Designing a minibinder against an Ig-like domain of MDGA2

The target was an Ig-like domain of rat MAM domain-containing glycosylphosphatidylinositol anchor protein 2 (MDGA2), and the binder was an 82-residue miniprotein. All structures and binding effects here are model predictions, not experimental findings.

Target sequence: PDPYHKDDNIQIGREVKISCQVEAVPSEELTFSWFKNGRPLRSSERMVITQTDPDVSPGTTNLDIIDLKFTDFGTYTCVASLKGGGISDISIDVNIS

Starting binder: SLEKEAKDYIKEIADEYRSEGYSVLKQSATIEFDGNVWEPTFIKAEKDGKVIVPVLILYNGEEIKKLFPQKDGNRLSFDLPN

Predicted complex (target, then binder):
């Protein structure tokens, strides 16, 4: 087989990184949830959910979509919740299509 | 810088809503794709069930797409360009 097929496939290896940050006063009471098309999203080989070191970027969660495929198209939602706050959950939708 | 001007604008809006008695959260995202970076910033201002969601978007740290601080919708939405 052709040894150069790896190079020809760079579009399949595309990566989408979504970082979501909330500036909230009681940062220790902040939690994040990720959703795809309204359903809870779990970390997997190609969908990596992490938290940034609070000393570097407090209140920051990350979703890395690795090796993007057509089945990854959809709406990704980052929901931030503050325990005991006087404000409803806030969310950001990122539409990939 | 345009980035500083954009962040100052967002702070000014948030402070205005706080002065009117709204509870305010600022949420932003950074989307990196294909060598490009978008940074949408959303403010949720809530008072007595009313919700206001202003939007500001930076592109590669420079372009400002200033959307009006608006009182519509329950969702903050960003479409990744193809």
């Amino acid at each position: 087989p052709d040894p150069y097929h790896k190079d020809d496939n760079i579009q399949i290896g595309r990566e989408v990184k979504i970082s979501c940050q909330v500036e909230a006063v009681p940062s220790e009471e902040l939690t994040f949830s990720w959703f795809k098309n309204g359903r809870p999203l779990r970390s997997s080989e190609r969908m990596v959910i992490t938290q940034t070191d609070p000393d570097v970027s407090p209140g920051t969660t990350n979703l890395d979509i690795i090796d993007l495929k057509f089945t990854d198209f959809g709406t990704y939602t980052c929901v931030a919740s503050l325990k005991g706050g006087g404000i409803s959950d806030i969310s950001i939708d990122v539409n990939i299509s | 810088s345009l980035e500083k001007e954009a962040k100052d604008y967002i702070k000014e809006i948030a402070d205005e809503y706080r002065s009117e008695g709204y509870s305010v959260l600022k949420q932003s995202a950074t989307i990196e794709f294909d060598g490009n970076v978008w940074e949408p910033t959303f403010i949720k201002a809530e008072k007595d069930g009313k919700v206001i969601v202003p939007v500001l978007i930076l592109y590669n740290g420079e372009e400002i797409k200033k959307l009006f601080p608006q009182k519509d919708g329950n969702r903050l939405s960003f479409d990744l360009p193809n």

The starting binder paired backbone to backbone with the target along two strands. Its first strand ran beside target K17 to E23, and its sixth beside target D93 to N95. Binder L25, Q27, A29, I31, F33, F42 and L76 covered a hydrophobic surface that included target V16, I18, V22, I90, I92 and V94. Salt bridges joined binder K26, D34 and R75 to target E23, R14 and D93, respectively.

Each round made substitutions in the best binder so far, called the parent, and was judged against it.

1. The round changed Q to M at position 27 and S to T at position 77, and of parent and variant, the variant was by far the better predicted binder. On the first strand, Q27 had lain against target C20, V22, I90 and I92. M27 traded target C20 for C78 and S91, and plausibly suited this greasy pocket better than a polar amide. On the sixth strand, the hydroxyl at 77 switched its hydrogen bond from target N95 to D93. Both substitutions were carried forward, their separate contributions unresolved.

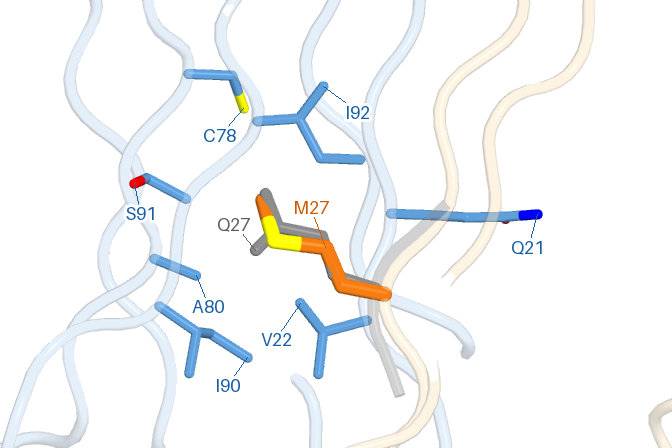
Q to M at position 27 near target V22, C78, I90 and I92, with the old side chain gray, the new one orange and target residues blue. Dashes in these pictures mark polar contacts in a single prediction; the text goes by what most predictions agree on, which may be fewer bonds.

2. With D to Y at loop position 34, predicted association was disfavored relative to the parent. The tyrosine still touched target R14 but could not replace the aspartate's salt bridge, a likely cause of the loss. The parent was kept.

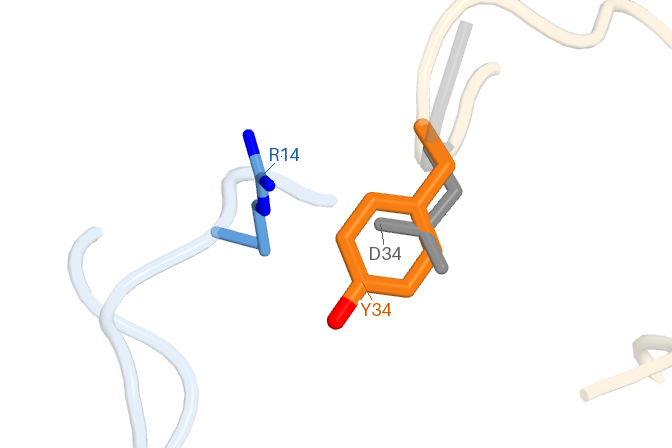
D to Y at position 34, beside target R14.

3. The binder carrying K to R at position 44 was predicted to outperform the parent. On the second strand, K44 had rested against target I90, whereas R44 made no lasting target contact, so the contacts did not explain the gain. R44 was carried forward.

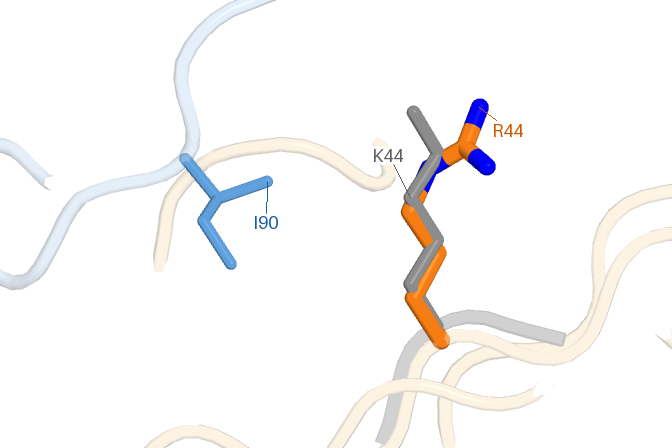
K to R at position 44, with target I90.

4. Introduced together, L to F at position 25 and L to W at position 80 greatly loosened predicted binding. On the first strand, L25 had touched target L82 and I90, while F25 met target V25 and I87 instead. In the loop after the sixth strand, W80 kept the backbone bond to target N95 but lost the leucine's contact with target I96. Either ring may have fitted poorly, and both were dropped.

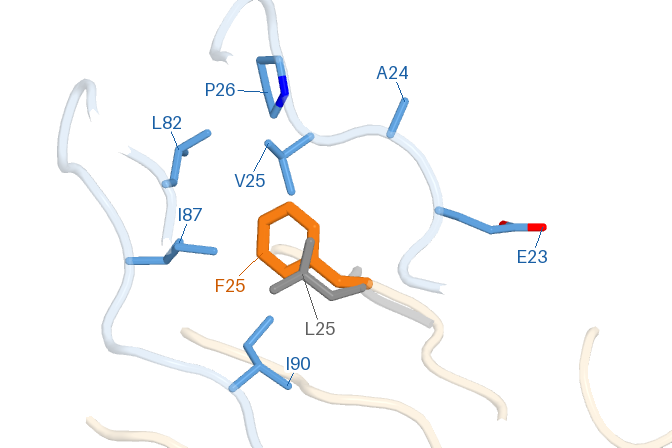
L to F at position 25, near target V25, L82, I87 and I90.

5. Combining L to F at position 25 with L to G at position 76 lowered predicted affinity. F25 lay against target A24, L82 and I87, again missing I90. G76 retained the sixth strand's backbone bonds to target S91 and D93 but had no side chain to cover target I92. Lost hydrophobic contact at either site could have been responsible, and the parent stood.

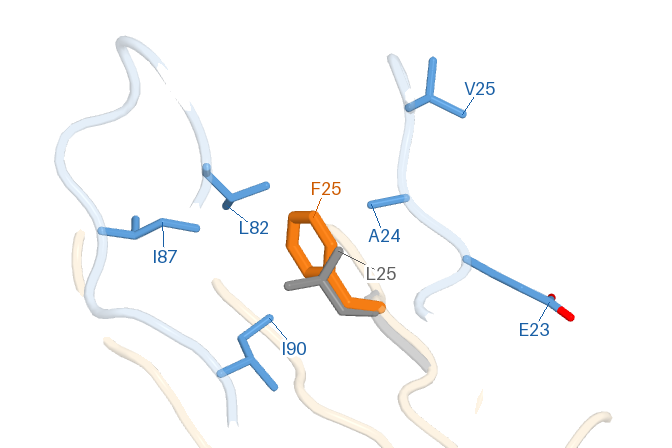
L to F at position 25, near target A24, L82, I87 and I90.

6. In the model, T to I at position 30 left binding no better or worse. Both residues bonded to target S19 through the first strand's backbone, which suggested that the side chain mattered little. The substitution was not retained.

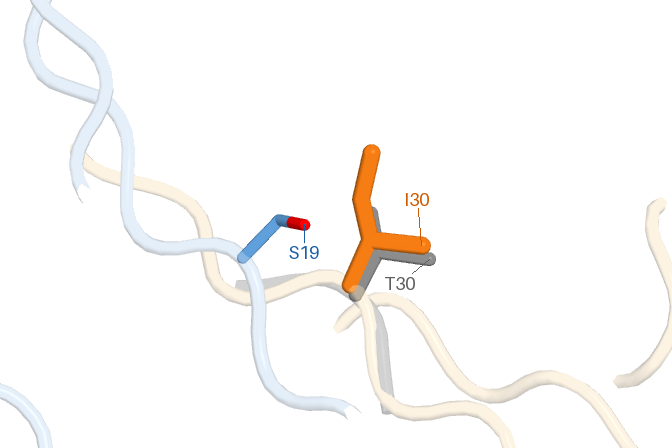
T to I at position 30, beside target S19.

7. Between the parent and the variant with Q to A at position 70, neither was the better predicted binder. This loop residue had no persistent target contact in either form. A backbone bond appeared between binder V24 and target V25 without evident benefit, and the parent remained.

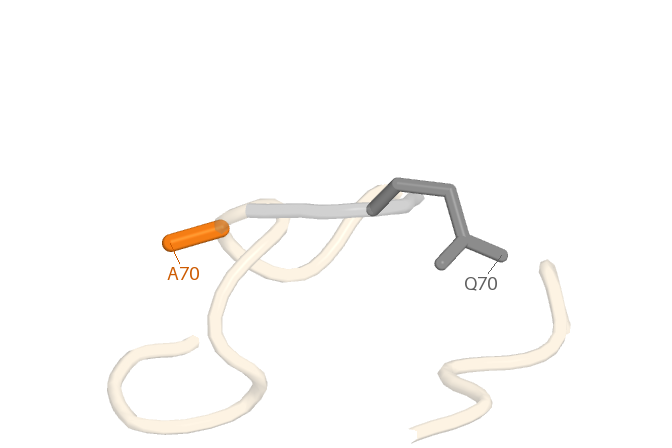
Q to A at position 70, with the old binder laid onto the new pose and no target residue close enough to draw.

8. With T to I at position 30 and F to Y at position 42, predicted association was on par with the parent. I30 again preserved the backbone bond to target S19. On the second strand, Y42 kept the ring against target I92 and added a hydrogen bond to the backbone of target S91. Such a bond may only repay the cost of stripping water from the hydroxyl. Neither substitution was kept.

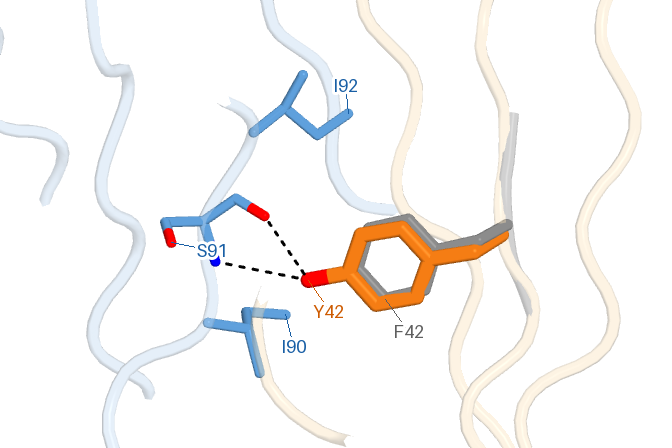
F to Y at position 42, near target I90, S91 and I92.

9. The binder carrying E to Q at position 32 and D to W at position 79 matched the parent in predicted binding. Q32 maintained the first strand's backbone bond to target K17. On the sixth strand, W79 leaned against target N95, where the aspartate had made a hydrogen bond. Neither acidic side chain seemed essential, but the parent was unchanged.

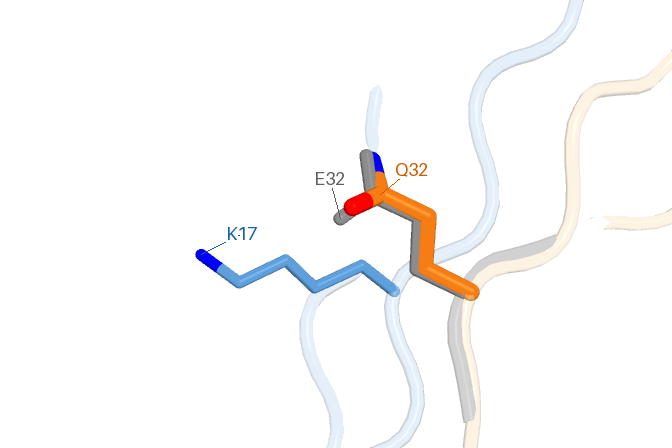
E to Q at position 32, beside target K17.

10. Changing S to G at position 28 preserved predicted binding. The first strand's bond to target Q21 used the backbone, which glycine still supplied. The substitution was not adopted.

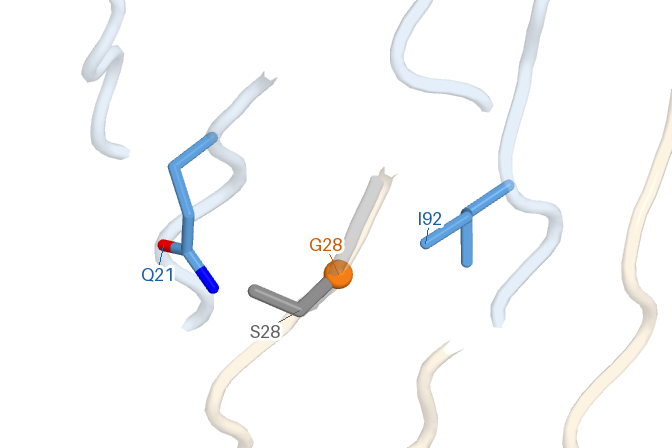
S to G at position 28, with target Q21 and I92.

11. Together, L to S at position 25 and A to L at position 29 reduced predicted affinity. The small, polar S25 gave up target L82 and I90 and touched only A24. Further along the strand, L29 kept the alanine's contact with target I92 and also reached C20. Lost hydrophobic cover or crowding could each have contributed, and both substitutions were discarded.

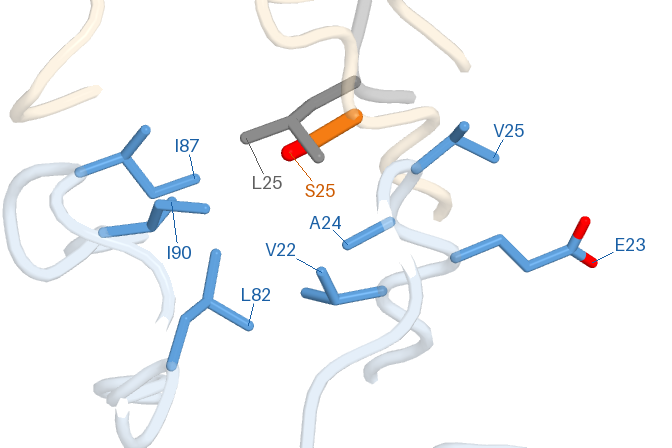
L to S at position 25, near target A24, L82 and I90.

12. In the model, L to M at position 56 with T to S at position 77 left the binder better at binding. Position 56, on the fourth strand, had no stable target contact before or after. Restoring serine at 77 exchanged a contact with target D93 for the original hydrogen bond to target N95, and binder R44 gained a bond to the backbone of target S88. Both substitutions were carried forward, with the credit undivided. The result hinted that methionine had driven the gain in round 1.

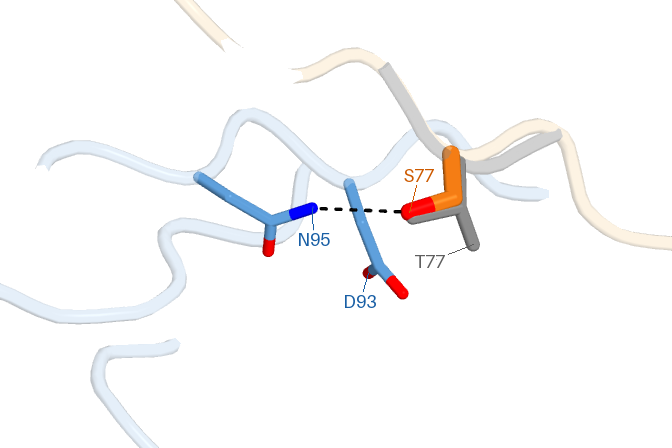
T to S at position 77, near target D93 and N95.

13. Of the parent and the variant with E to I at position 32 and L to N at position 80, the parent was the better predicted binder, and it was retained. I32 kept the backbone bond to target K17 but lost the glutamate's additional contact with it. L80 had covered target V16 and I96 and bonded to the backbone of N95, whereas N80 only grazed N95. A polar residue probably suited that hydrophobic patch poorly, although the substitution was not tested alone.

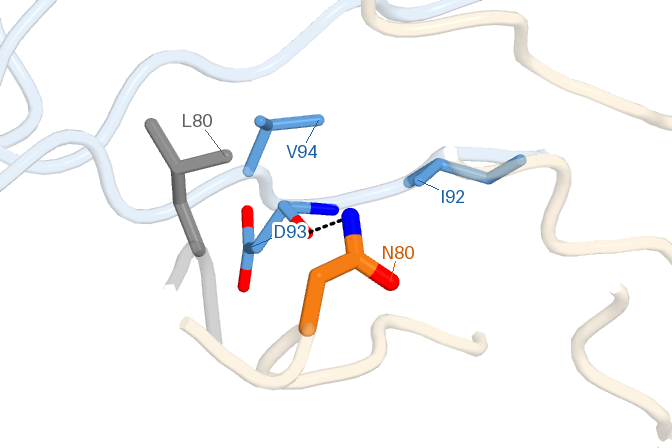
L to N at position 80 near target I92, D93 and V94, with the old binder laid onto the new pose.

14. With R to F at position 44 and N to V at position 82, predicted association was strongly disfavored. F44 still touched target I90, as R44 did in this parent, but could not hydrogen bond to the backbone of target S88. At the binder's C terminus, V82 met target F73 and lost the asparagine's bond to the backbone of target S97. Removing these polar links may have been costly, and both substitutions were rejected.

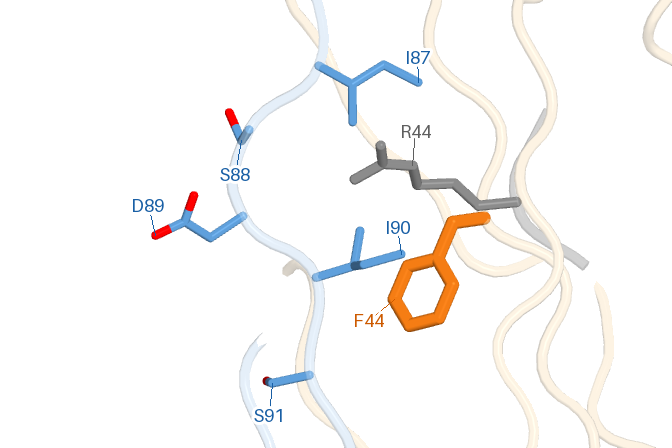
R to F at position 44, near target S88, D89 and I90.

15. The binder carrying M to Y at position 27 and D to Q at position 79 was predicted to underperform the parent. Y27 extended to target C20, Q21 and A80 and hydrogen bonded to the backbone of target C78. Q79 bonded to target S97 and the backbone of N95. However, binder F42 lost target I90 and binder R44 lost its bond to target S88, perhaps because the ring displaced its neighbors. The parent stood.

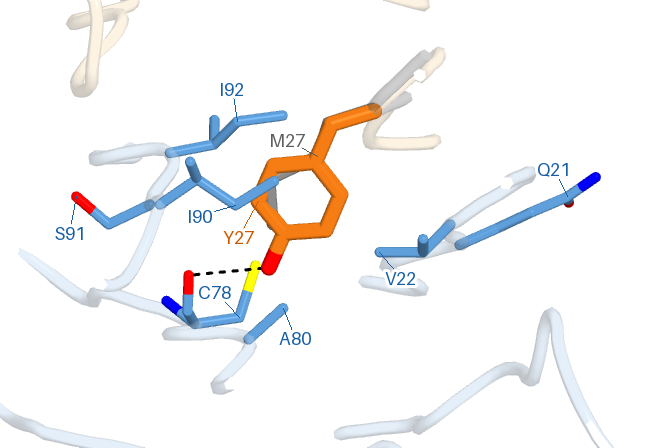
M to Y at position 27, among target V22, C78, A80, I90 and I92.

16. Introducing F to W at position 33 and P to D at position 40 loosened predicted binding. On the first strand, F33 had nestled against target R14, V16 and L68, while W33 merely brushed target N9, E15 and V16. Position 40, on the second strand, only skimmed target I92 in either form. Backbone bonds from binder N74 and L76 to target S91 also disappeared. An oversized ring or a charge near hydrophobic surface could have been the cause, and neither was kept.

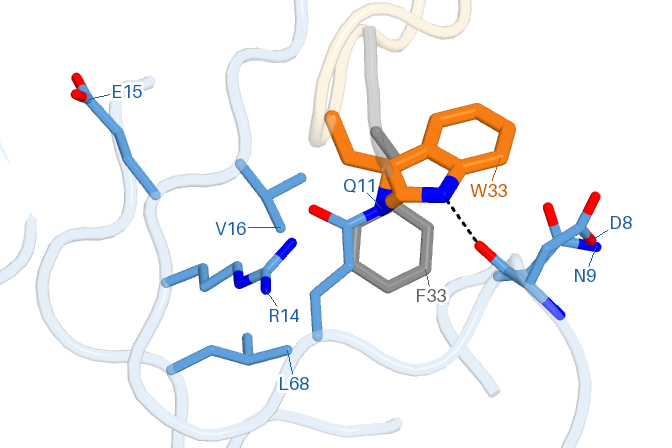
F to W at position 33, near target N9, R14, E15, V16 and L68.

17. On its own, M to F at position 27 lowered predicted affinity. F27 kept all of the methionine's partners and added target C20, Q21 and A80, yet binder L25 lost target A24 and binder R44 lost its bond to target S88. Touching more residues did not ensure a better fit, and the pocket seemed to prefer a flexible chain to a rigid ring. M27 stayed.

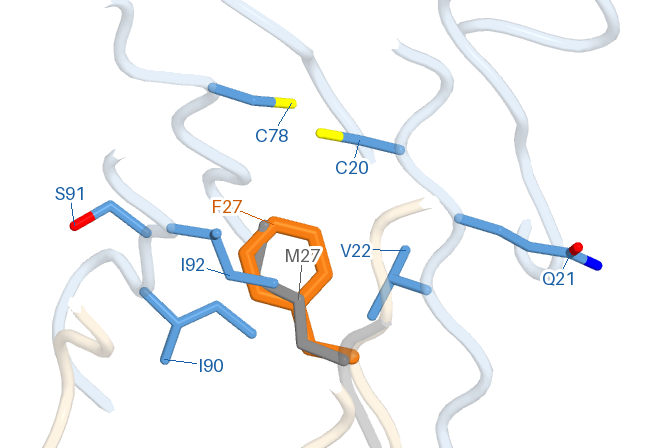
M to F at position 27, among target C20, V22, C78, I90 and I92.

18. In the model, K to L at position 26 with A to L at position 29 left the binder worse at binding. L26 preserved the first strand's backbone bond to target E23 but forfeited the salt bridge. L29 reached beyond target I92 to I18 and C20, possibly crowding the interface. The effects could not be separated, and the parent was kept.

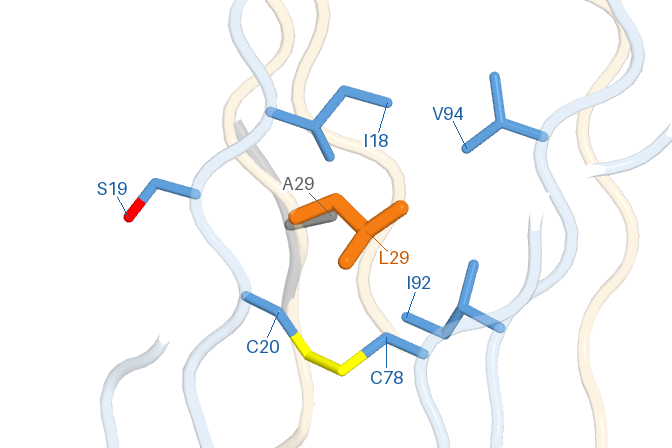
A to L at position 29, near target I18, C20 and I92.

19. Between the parent and the variant with M to W at position 27 and A to I at position 29, the parent was by far the better predicted binder. W27 lost target C78, S91 and I92 while reaching C20, A80 and S88. I29 left target I92 for C20 and I90, and binder R44 again lost its bond to target S88. Enlarging both neighbors probably overfilled the space, and neither substitution was retained.

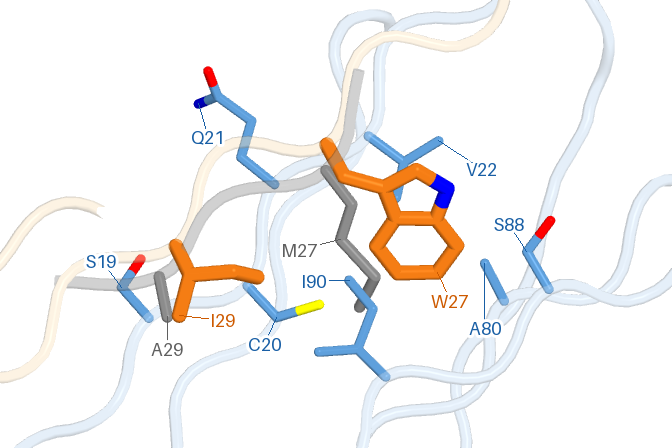
M to W at position 27 and A to I at position 29, near target C20, V22, A80, S88 and I90.

The best design overall came from round 12. It differed from the start by Q to M at position 27, K to R at position 44 and L to M at position 56. It was predicted to bind far better than the starting binder, with a confidently modelled interface.

Final binder: SLEKEAKDYIKEIADEYRSEGYSVLKMSATIEFDGNVWEPTFIRAEKDGKVIVPVMILYNGEEIKKLFPQKDGNRLSFDLPN

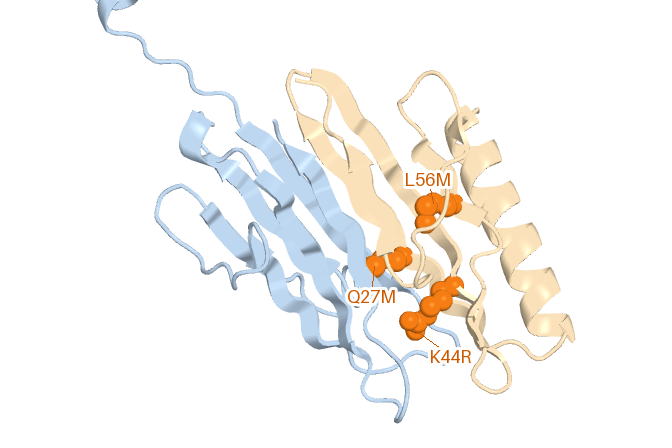
The final complex, with the target pale blue, the binder pale orange and side chains that differ from the start as orange spheres.

Overall, the predictions favored a binder that paired with both target strands, K17 to E23 and S91 to N95, and filled the hydrophobic surface between them without excess bulk. Binder position 27 did best with flexible, nonpolar methionine, and every aromatic variant there fared worse. Evidence from paired substitutions also supported small alanine at 29, phenylalanine at 33 and leucine at 25, 76 and 80.

Around that core, the predictions favored aspartate at binder position 34 facing target R14 and arginine at 44 near target S88. Less directly, they supported lysine at 26, serine at 77 and asparagine at 82, while the contribution of M56 remained unclear. Binder positions 28, 30 and 70 tolerated the changes tried, as did 32, 42 and 79 in some combinations. The changes to avoid were enlarging snugly fitted side chains, shrinking the leucines or making them polar, and giving up salt bridges for nonpolar contact.